# Designing a minibinder against a DUF2282 domain-containing protein

The target is a DUF2282 domain-containing protein from the Rhizobium/Agrobacterium group.

Target sequence: MKKTLATAFLTTVAALSTGSAHAAGFTVTPMKDGESFLGCLAQNTESGIGFLAVGDKLAMFANTDKFPIEKGQQVKGSWSVDDGDEAEFSSTADSAHTATIDVPNASEAVATLTQGEELNVTANGVDASLPLAGTEQAFTDLLACMQKEGAE

Starting binder: QEFEDLDEEMRERMEEFVEFLFNIIRRLLGDDGEEPSEEELERIRRALRRFLYRLYQQGIAEFFIAFFFPPQ

The predicted pose of the binder on its target:
Amino acid sequence: MKKTLATAFLTTVAALSTGSAHAAGFTVTPMKDGESFLGCLAQNTESGIGFLAVGDKLAMFANTDKFPIEKGQQVKGSWSVDDGDEAEFSSTADSAHTATIDVPNASEAVATLTQGEELNVTANGVDASLPLAGTEQAFTDLLACMQKEGAE
Amino acid sequence: QEFEDLDEEMRERMEEFVEFLFNIIRRLLGDDGEEPSEEELERIRRALRRFLYRLYQQGIAEFFIAFFFPPQ
């Protein structure tokens, strides 16, 4: 058991963010109200990428000012990682500037998203690229969140 | 009643985020062709309100809301 030391170093490293930081990756939070558990939410405010895990389902968010999306608008588009295959999506926008993408095969998508560098999203004819840095850790933390809270 | 002690602006932001999460969760749960019952939907809304109010009590609610709903 070696790992009080690693915790201490993480605390110390947080003090190193002195002005040139590409800041935090994803923040992962359980959505619970004491005894009721709804799922886990991941957000990266720098990239504009987010994930919501509910049961065995996954939604992905792509948030960027480039998207001329209004709440309630129908959104059609596609996403890909790097120069990989495109996956199509269609949804009603739940907020401005955000494409919400329901991911039908979470395991396959996770593998693709953790191995790539850029998420490419087309939404209503507008293209954006969002950096995928941090997604491997984000999905590790999402899985841990779902296992810890879902097992209870 | 979870939001009764909030000022009007914060209440509106919290309710907007509740509806945002609720719509996504409802959609994900209905993906298998079985819609949640109205009773289940009401439990989900109530749990989301309590979750967000707990974040507010911890002083971190705005971190989650502002990602999707920047302050006006």

All structures and binding outcomes here are computed predictions, not measurements.

## The binder's helices along the target's strands

The variant D31A/F64Y is predicted to improve binding. Ala31 gives up a salt bridge to the target's Lys57. On helix 3, Tyr64 keeps phenylalanine's contact with the target's Thr29, adds Leu41 and forms a backbone hydrogen bond with Gln43. These gains may outweigh the lost charge pair, though neither swap is tested alone. Both carry forward.

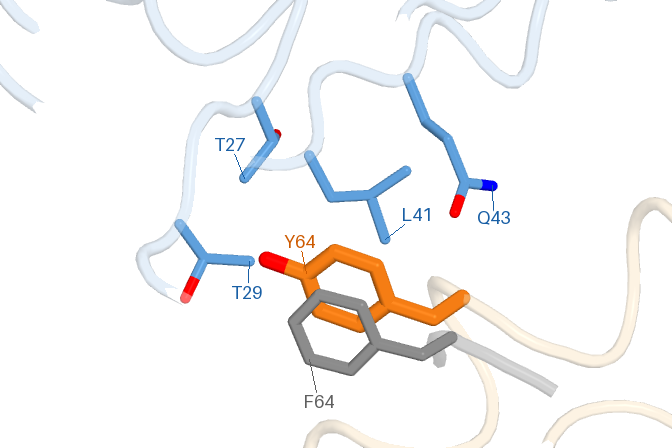
F64Y beside the target's Thr27, Thr29, Leu41 and Gln43, with the old side chain gray, the new one orange and target residues blue. Throughout, dashed lines are the polar contacts of just the one model drawn; only those that persist from model to model count as bonds in the text.

With A47Y/R54W, predicted affinity decreases sharply. On helix 2, Tyr47 adds the target's Ser36 to alanine's contacts with Asp33 and Leu38. Trp54, however, loses arginine's contact with the target's Asp33 and its hydrogen bond to the Lys32 backbone. An indole is probably a poor substitute for a flexible, positive side chain beside this acidic residue.

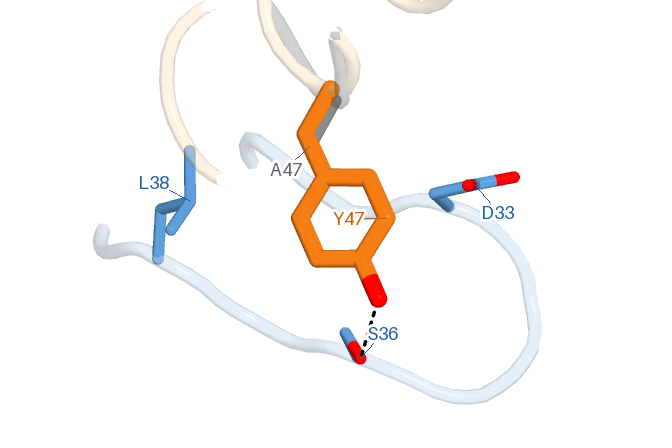
A47Y with the target's Asp33, Ser36 and Leu38.

F20Y/A47N is predicted to weaken binding. On helix 1, Tyr20 stays against the target's Asp94 and Ser95 but leaves Phe61, while Asn47 keeps alanine's partners. The added hydroxyl may suit this partly hydrophobic site poorly. The hydrogen bond from the binder's Tyr64 to the target's Gln43 also disappears.

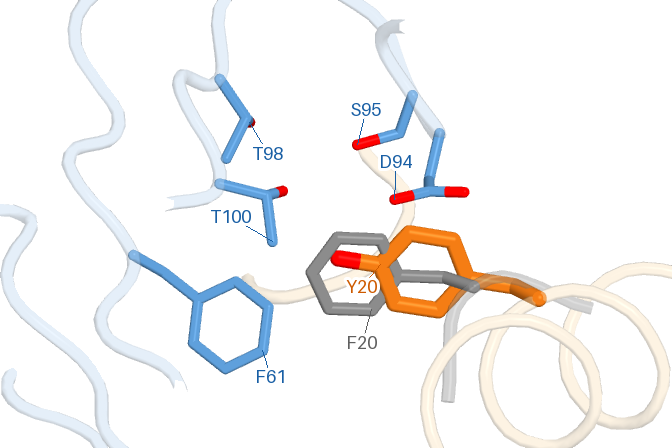
F20Y among the target's Phe61, Asp94, Ser95, Thr98 and Thr100.

Predicted affinity is much lower for I25P/F68H. The binder shifts, and position 25 moves from the target's Met31 and Leu38 to Leu52 and Val54. His68 trades packing against the target's Asn63 and Thr98 for hydrogen bonds to Gln43 and Ser95. Proline lacks the amide hydrogen a helix needs, so distortion of helix 1 is a plausible cause.

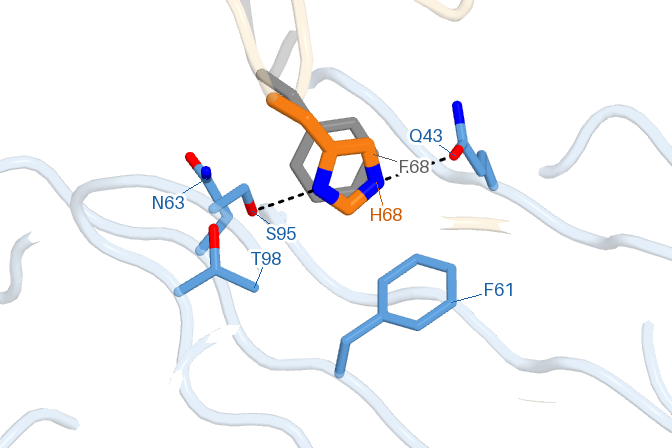
F68H with the target's Gln43, Phe61, Asn63, Ser95 and Thr98.

F17H/L28M is predicted to impair binding severely. Phe17 only grazes the target's Leu41 and Gln43, and histidine makes no lasting contact. Met28 retains leucine's partners on the target, Val54, Lys57, Leu58 and Ala59, and adds Leu52. These local changes hardly explain the drop, although the binder's Leu21, Ile25 and Arg27 also lose contacts.

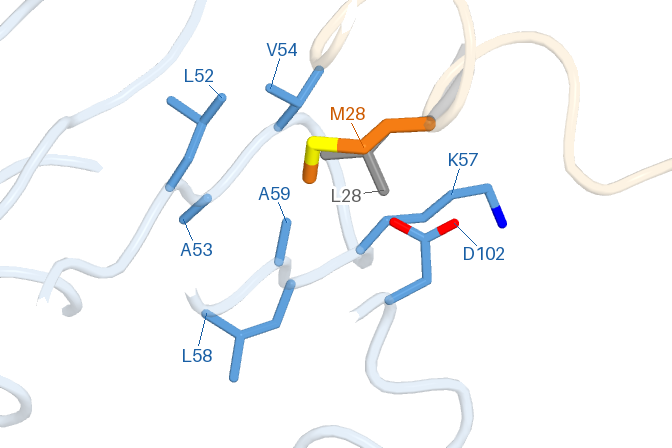
L28M near the target's Leu52, Val54, Lys57, Leu58 and Ala59.

The variant F20H/L48R/F68W is predicted to be very harmful. No reliable binding arrangement emerges, so its contacts cannot be read. Previously, the binder's Phe20 and Phe68 both lay against the target's Phe61, and Leu48 against its Leu38. Introducing polarity, charge and bulk at these hydrophobic contacts may be too much at once.

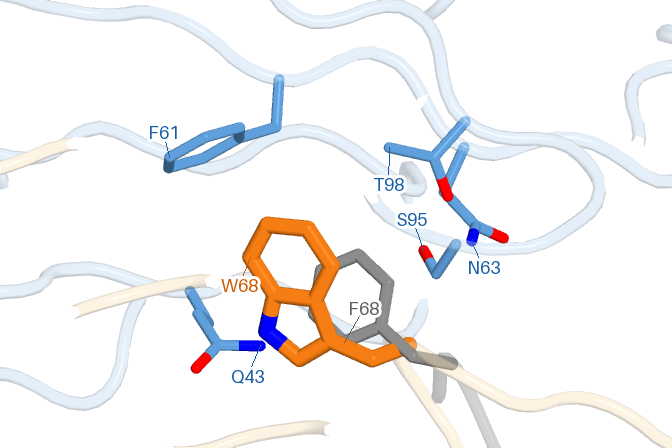
F68W with the target's Gln43, Phe61, Asn63, Ser95 and Thr98.

## The surfaces around the target's Thr27, Asp33 and Leu38

I25V/F63Y leaves predicted affinity about the same. On helix 3, Tyr63 preserves packing against the target's Thr27 and Thr45 and adds hydrogen bonds to Thr27 and the Gln43 backbone. The shorter Val25 loses the target's Leu38 and only brushes Met31. Gain and loss may cancel, and neither swap is kept.

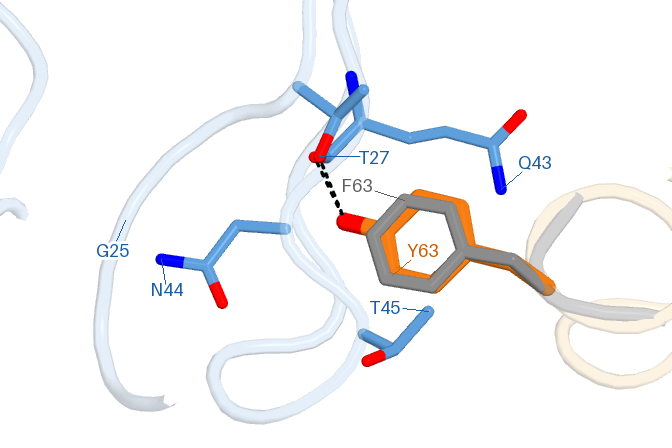
F63Y beside the target's Thr27, Gln43 and Thr45.

R27S/R50Y/F51V is predicted to weaken binding greatly. Ser27 loses salt bridges to the target's Asp94 and Asp102, and Tyr50 loses the one to Asp33. Val51 still touches the target's Met31 but no longer reaches Thr29. Removing positive charge from both acidic regions while shrinking a packing residue could explain the result, but the shares cannot be separated.

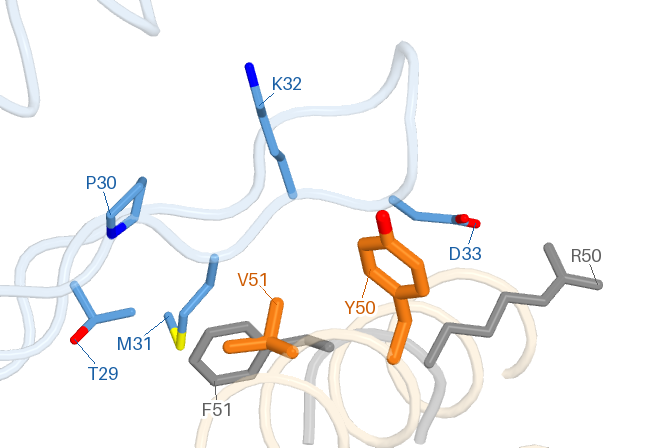
F51V and R50Y with the target's Thr29, Pro30, Met31, Lys32 and Asp33.

For L28I/L48E, predicted affinity decreases steeply. Ile28, branched closer to the backbone, loses the target's Leu58 while keeping Val54, Lys57 and Ala59. Glu48 scarcely reaches the target's Leu38, against which leucine had packed. A charge probably suits this nonpolar neighbor poorly, which would also fit the earlier variant containing Arg48.

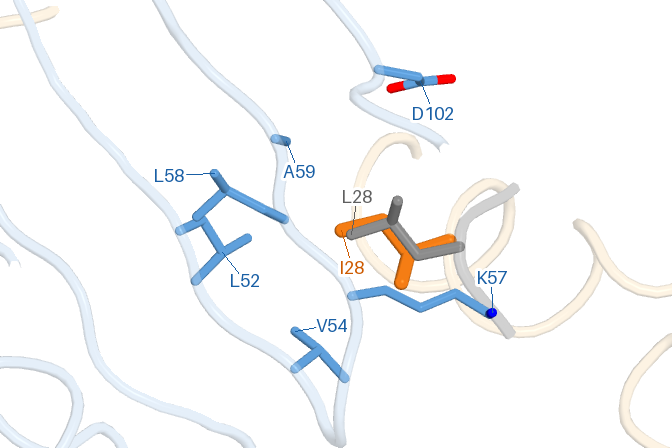
L28I near the target's Val54, Lys57, Leu58 and Ala59.

## The target's Gln43 and the flanking loops

F17Y/F69Y is predicted to strengthen binding. Tyr17 turns a glancing contact into a hydrogen bond with the target's Gln43, presumably because its hydroxyl extends the ring's reach. Tyr69, in the binder's tail, lets go of the target's Ser95, while the binder's Phe67 gains Asn44 and Ile49. The new hydrogen bond is a likely contributor, and the pair joins the best design so far.

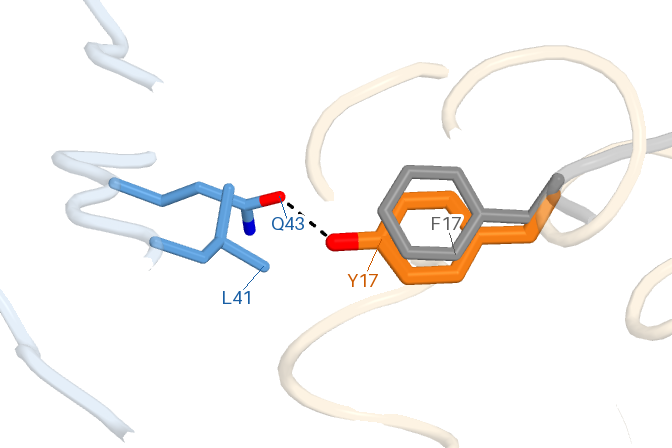
F17Y with the target's Leu41 and Gln43.

I44M/Y64T/A66F is predicted to impair binding. Thr64 hydrogen-bonds to the target's Gln43 but lacks the ring that covered Thr29 and Leu41. Met44 loosens isoleucine's contact with the target's Leu38, and Phe66 finds no stable partner, where alanine had grazed Thr45. Lost packing seems the likeliest cost.

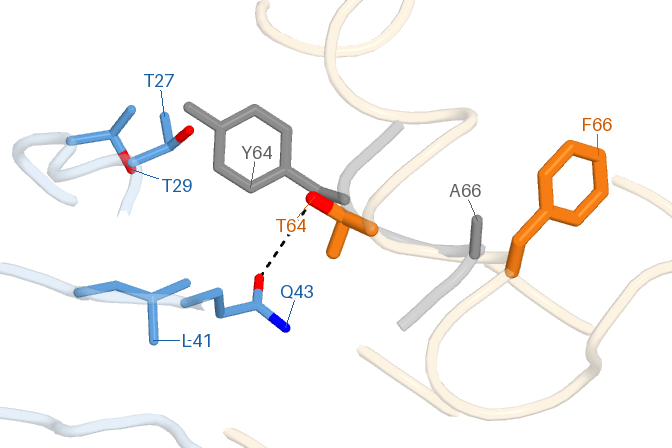
Y64T and A66F with the target's Thr27, Thr29, Leu41 and Gln43.

The variant D32S/A47I is predicted to be harmless, though no improvement. Ser32 gives up the salt bridge to the target's Lys57, while Ile47 adds Lys32 and Ser36 to alanine's contacts with Asp33 and Leu38. Either both swaps matter little or they offset each other. Neither is retained.

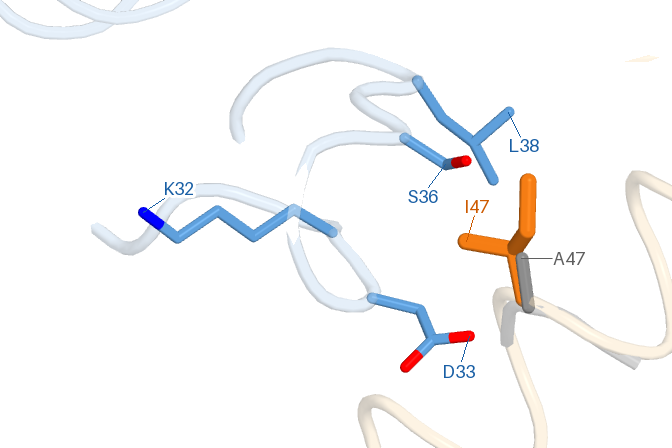
A47I beside the target's Lys32, Asp33, Ser36 and Leu38.

Predicted affinity is far lower with Y17R/L21V/F63V. Arg17 loses the hydrogen bond to the target's Gln43, and the smaller Val21 and Val63 lose their packing against its Leu41 and Thr27, respectively. The valines are probably too short to reach across, though any of these swaps could be responsible.

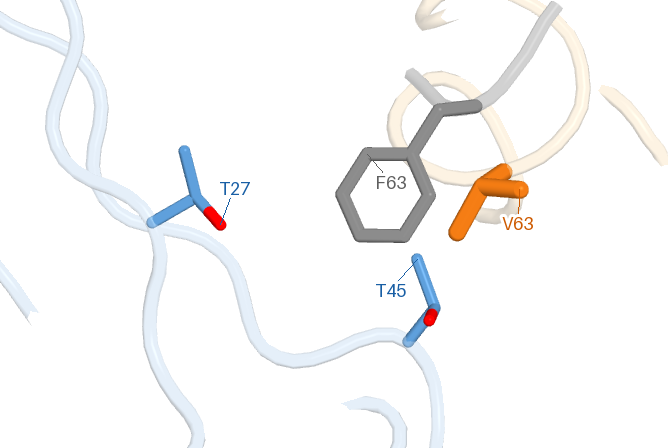
F63V with the target's Thr27 and Thr45.

R27H/L29R has essentially no effect on predicted affinity. His27 replaces a salt bridge to the target's Asp94 with a hydrogen bond and packing at Asp102, suggesting that a polar side chain long enough to reach can stand in for arginine. Arg29 rests against the target's Val54 as leucine did. The best design so far is unchanged.

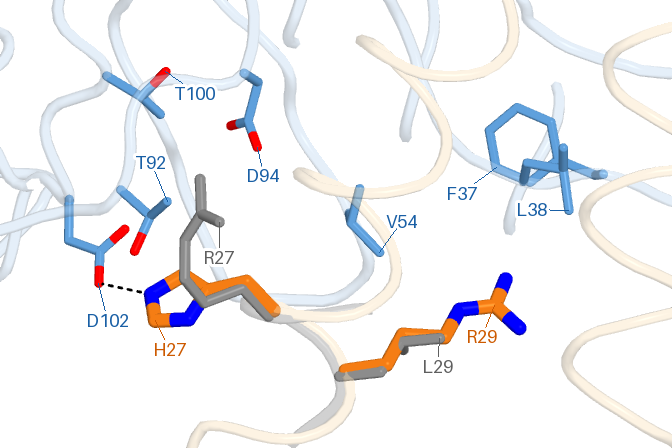
R27H and L29R near the target's Val54, Asp94 and Asp102.

## The target's Pro30 region and the contacts of helix 3

L29A/F51W/F68L is predicted to improve binding. Trp51 keeps the target's Met31, trades Thr29 for Lys32 and Leu41, and hydrogen-bonds to the Pro30 backbone. Its indole offers both a broader face and a donor that phenylalanine lacks. This may outweigh Ala29 leaving the target's Val54 and Leu68 keeping Ser95 but losing Thr98. All three swaps carry forward.

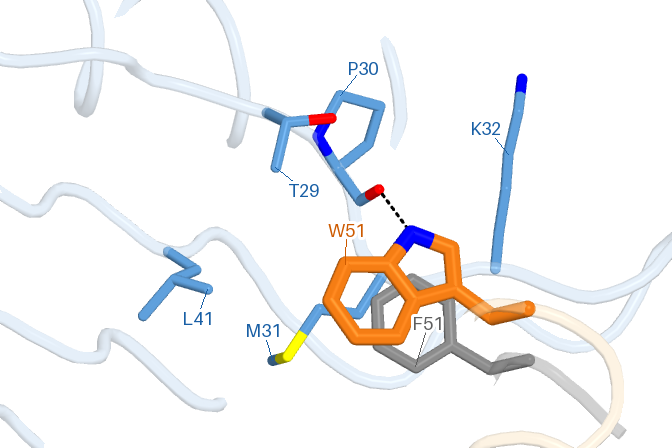
F51W among the target's Thr29, Pro30, Met31, Lys32 and Leu41.

With M10L/A47I, predicted affinity barely moves. Neither methionine nor leucine at position 10 holds a contact with the target. Ile47 again spreads beyond the target's Leu38 to Lys32, Asp33 and Ser36, so extra contact at this largely polar edge appears to be worth little. The swaps are set aside.

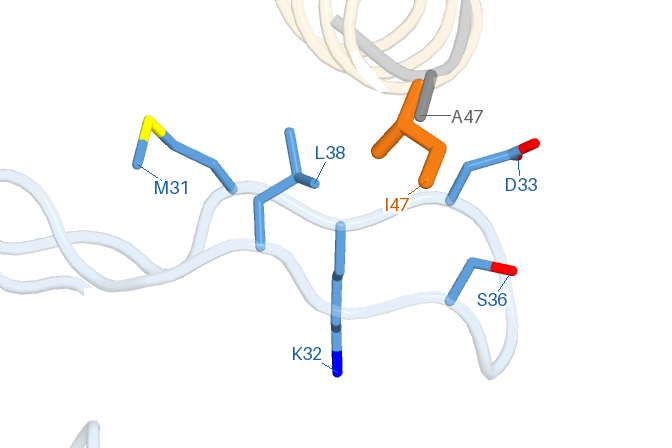
A47I with the target's Met31, Lys32, Asp33, Ser36 and Leu38.

Q58W/F67S is predicted to weaken binding. Position 58 stays clear of the target with either side chain. Phe67 had nestled among the target's Gln43, Asn44, Gly48, Ile49, Phe61 and Asn63, whereas serine offers only a hydrogen bond to Gln43. Emptying that site is the probable cause.

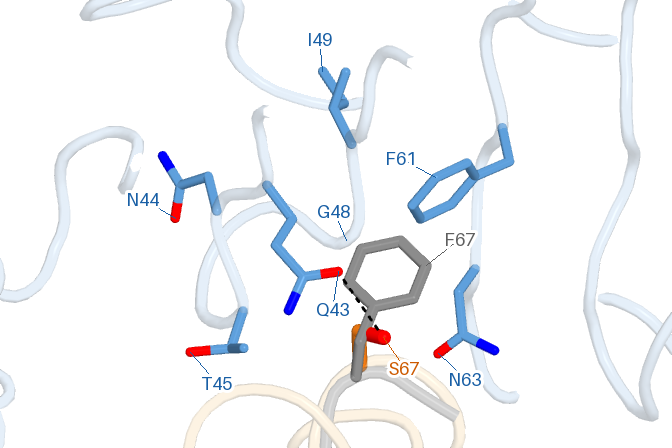
F67S among the target's Gln43, Asn44, Gly48, Ile49, Phe61 and Asn63.

## The complete interface

The best design overall carries F17Y/L29A/D31A/F51W/Y64-bearing helix 3 changes, which in full are F17Y/L29A/D31A/F51W/F64Y/F68L/F69Y. Its predicted affinity is much higher than the starting binder's, and its interface is modelled with confidence.

Final binder: QEFEDLDEEMRERMEEYVEFLFNIIRRLAGADGEEPSEEELERIRRALRRWLYRLYQQGIAEFYIAFLYPPQ

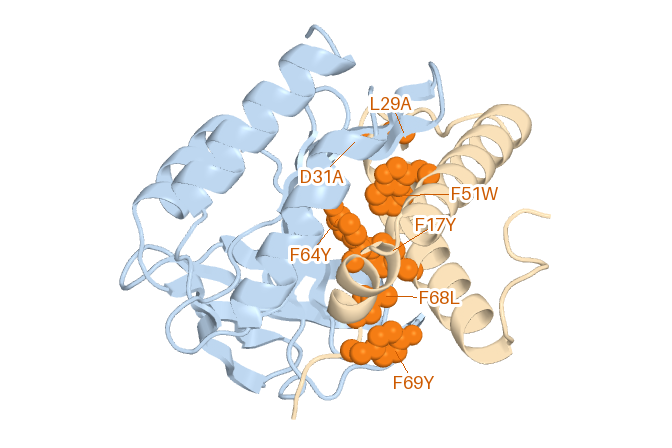
The final complex, with the target pale blue, the binder pale orange and side chains that differ from the start as orange spheres.

Because swaps were tested in groups, the preference at any single position is an inference. The predictions favor a hydrophobic face across the target's strands. On the binder, Phe20 and Phe67 meet the target's Phe61, Leu21 meets Leu41, and Ile24 and Ile25 cover Leu52. The binder's Leu28 fits among the target's Val54 and Lys57 to Ala59, while its Ile44 and Leu48 sit against Leu38. Binder position 63 appears to suit an aromatic ring, and position 68 accepts leucine.

Aromatic residues that can also hydrogen-bond are favored at particular sites: the binder's Tyr17 and Tyr64 by the target's Gln43, and its Trp51 by the Pro30 backbone. Arginines at binder positions 50 and 54 complement the target's Asp33, and arginine or histidine at 27 suits the Asp94 and Asp102 region. Salt bridges to the target's Lys57 seem less important, as does extra bulk at binder position 47.

The predictions argue against proline within helix 1, charge at binder position 48, replacing the arginines that face the target's Asp33, and small side chains at binder positions 51, 63, 64 and 67. In these models, a new hydrogen bond tends to accompany improvement only when the surrounding packing is preserved.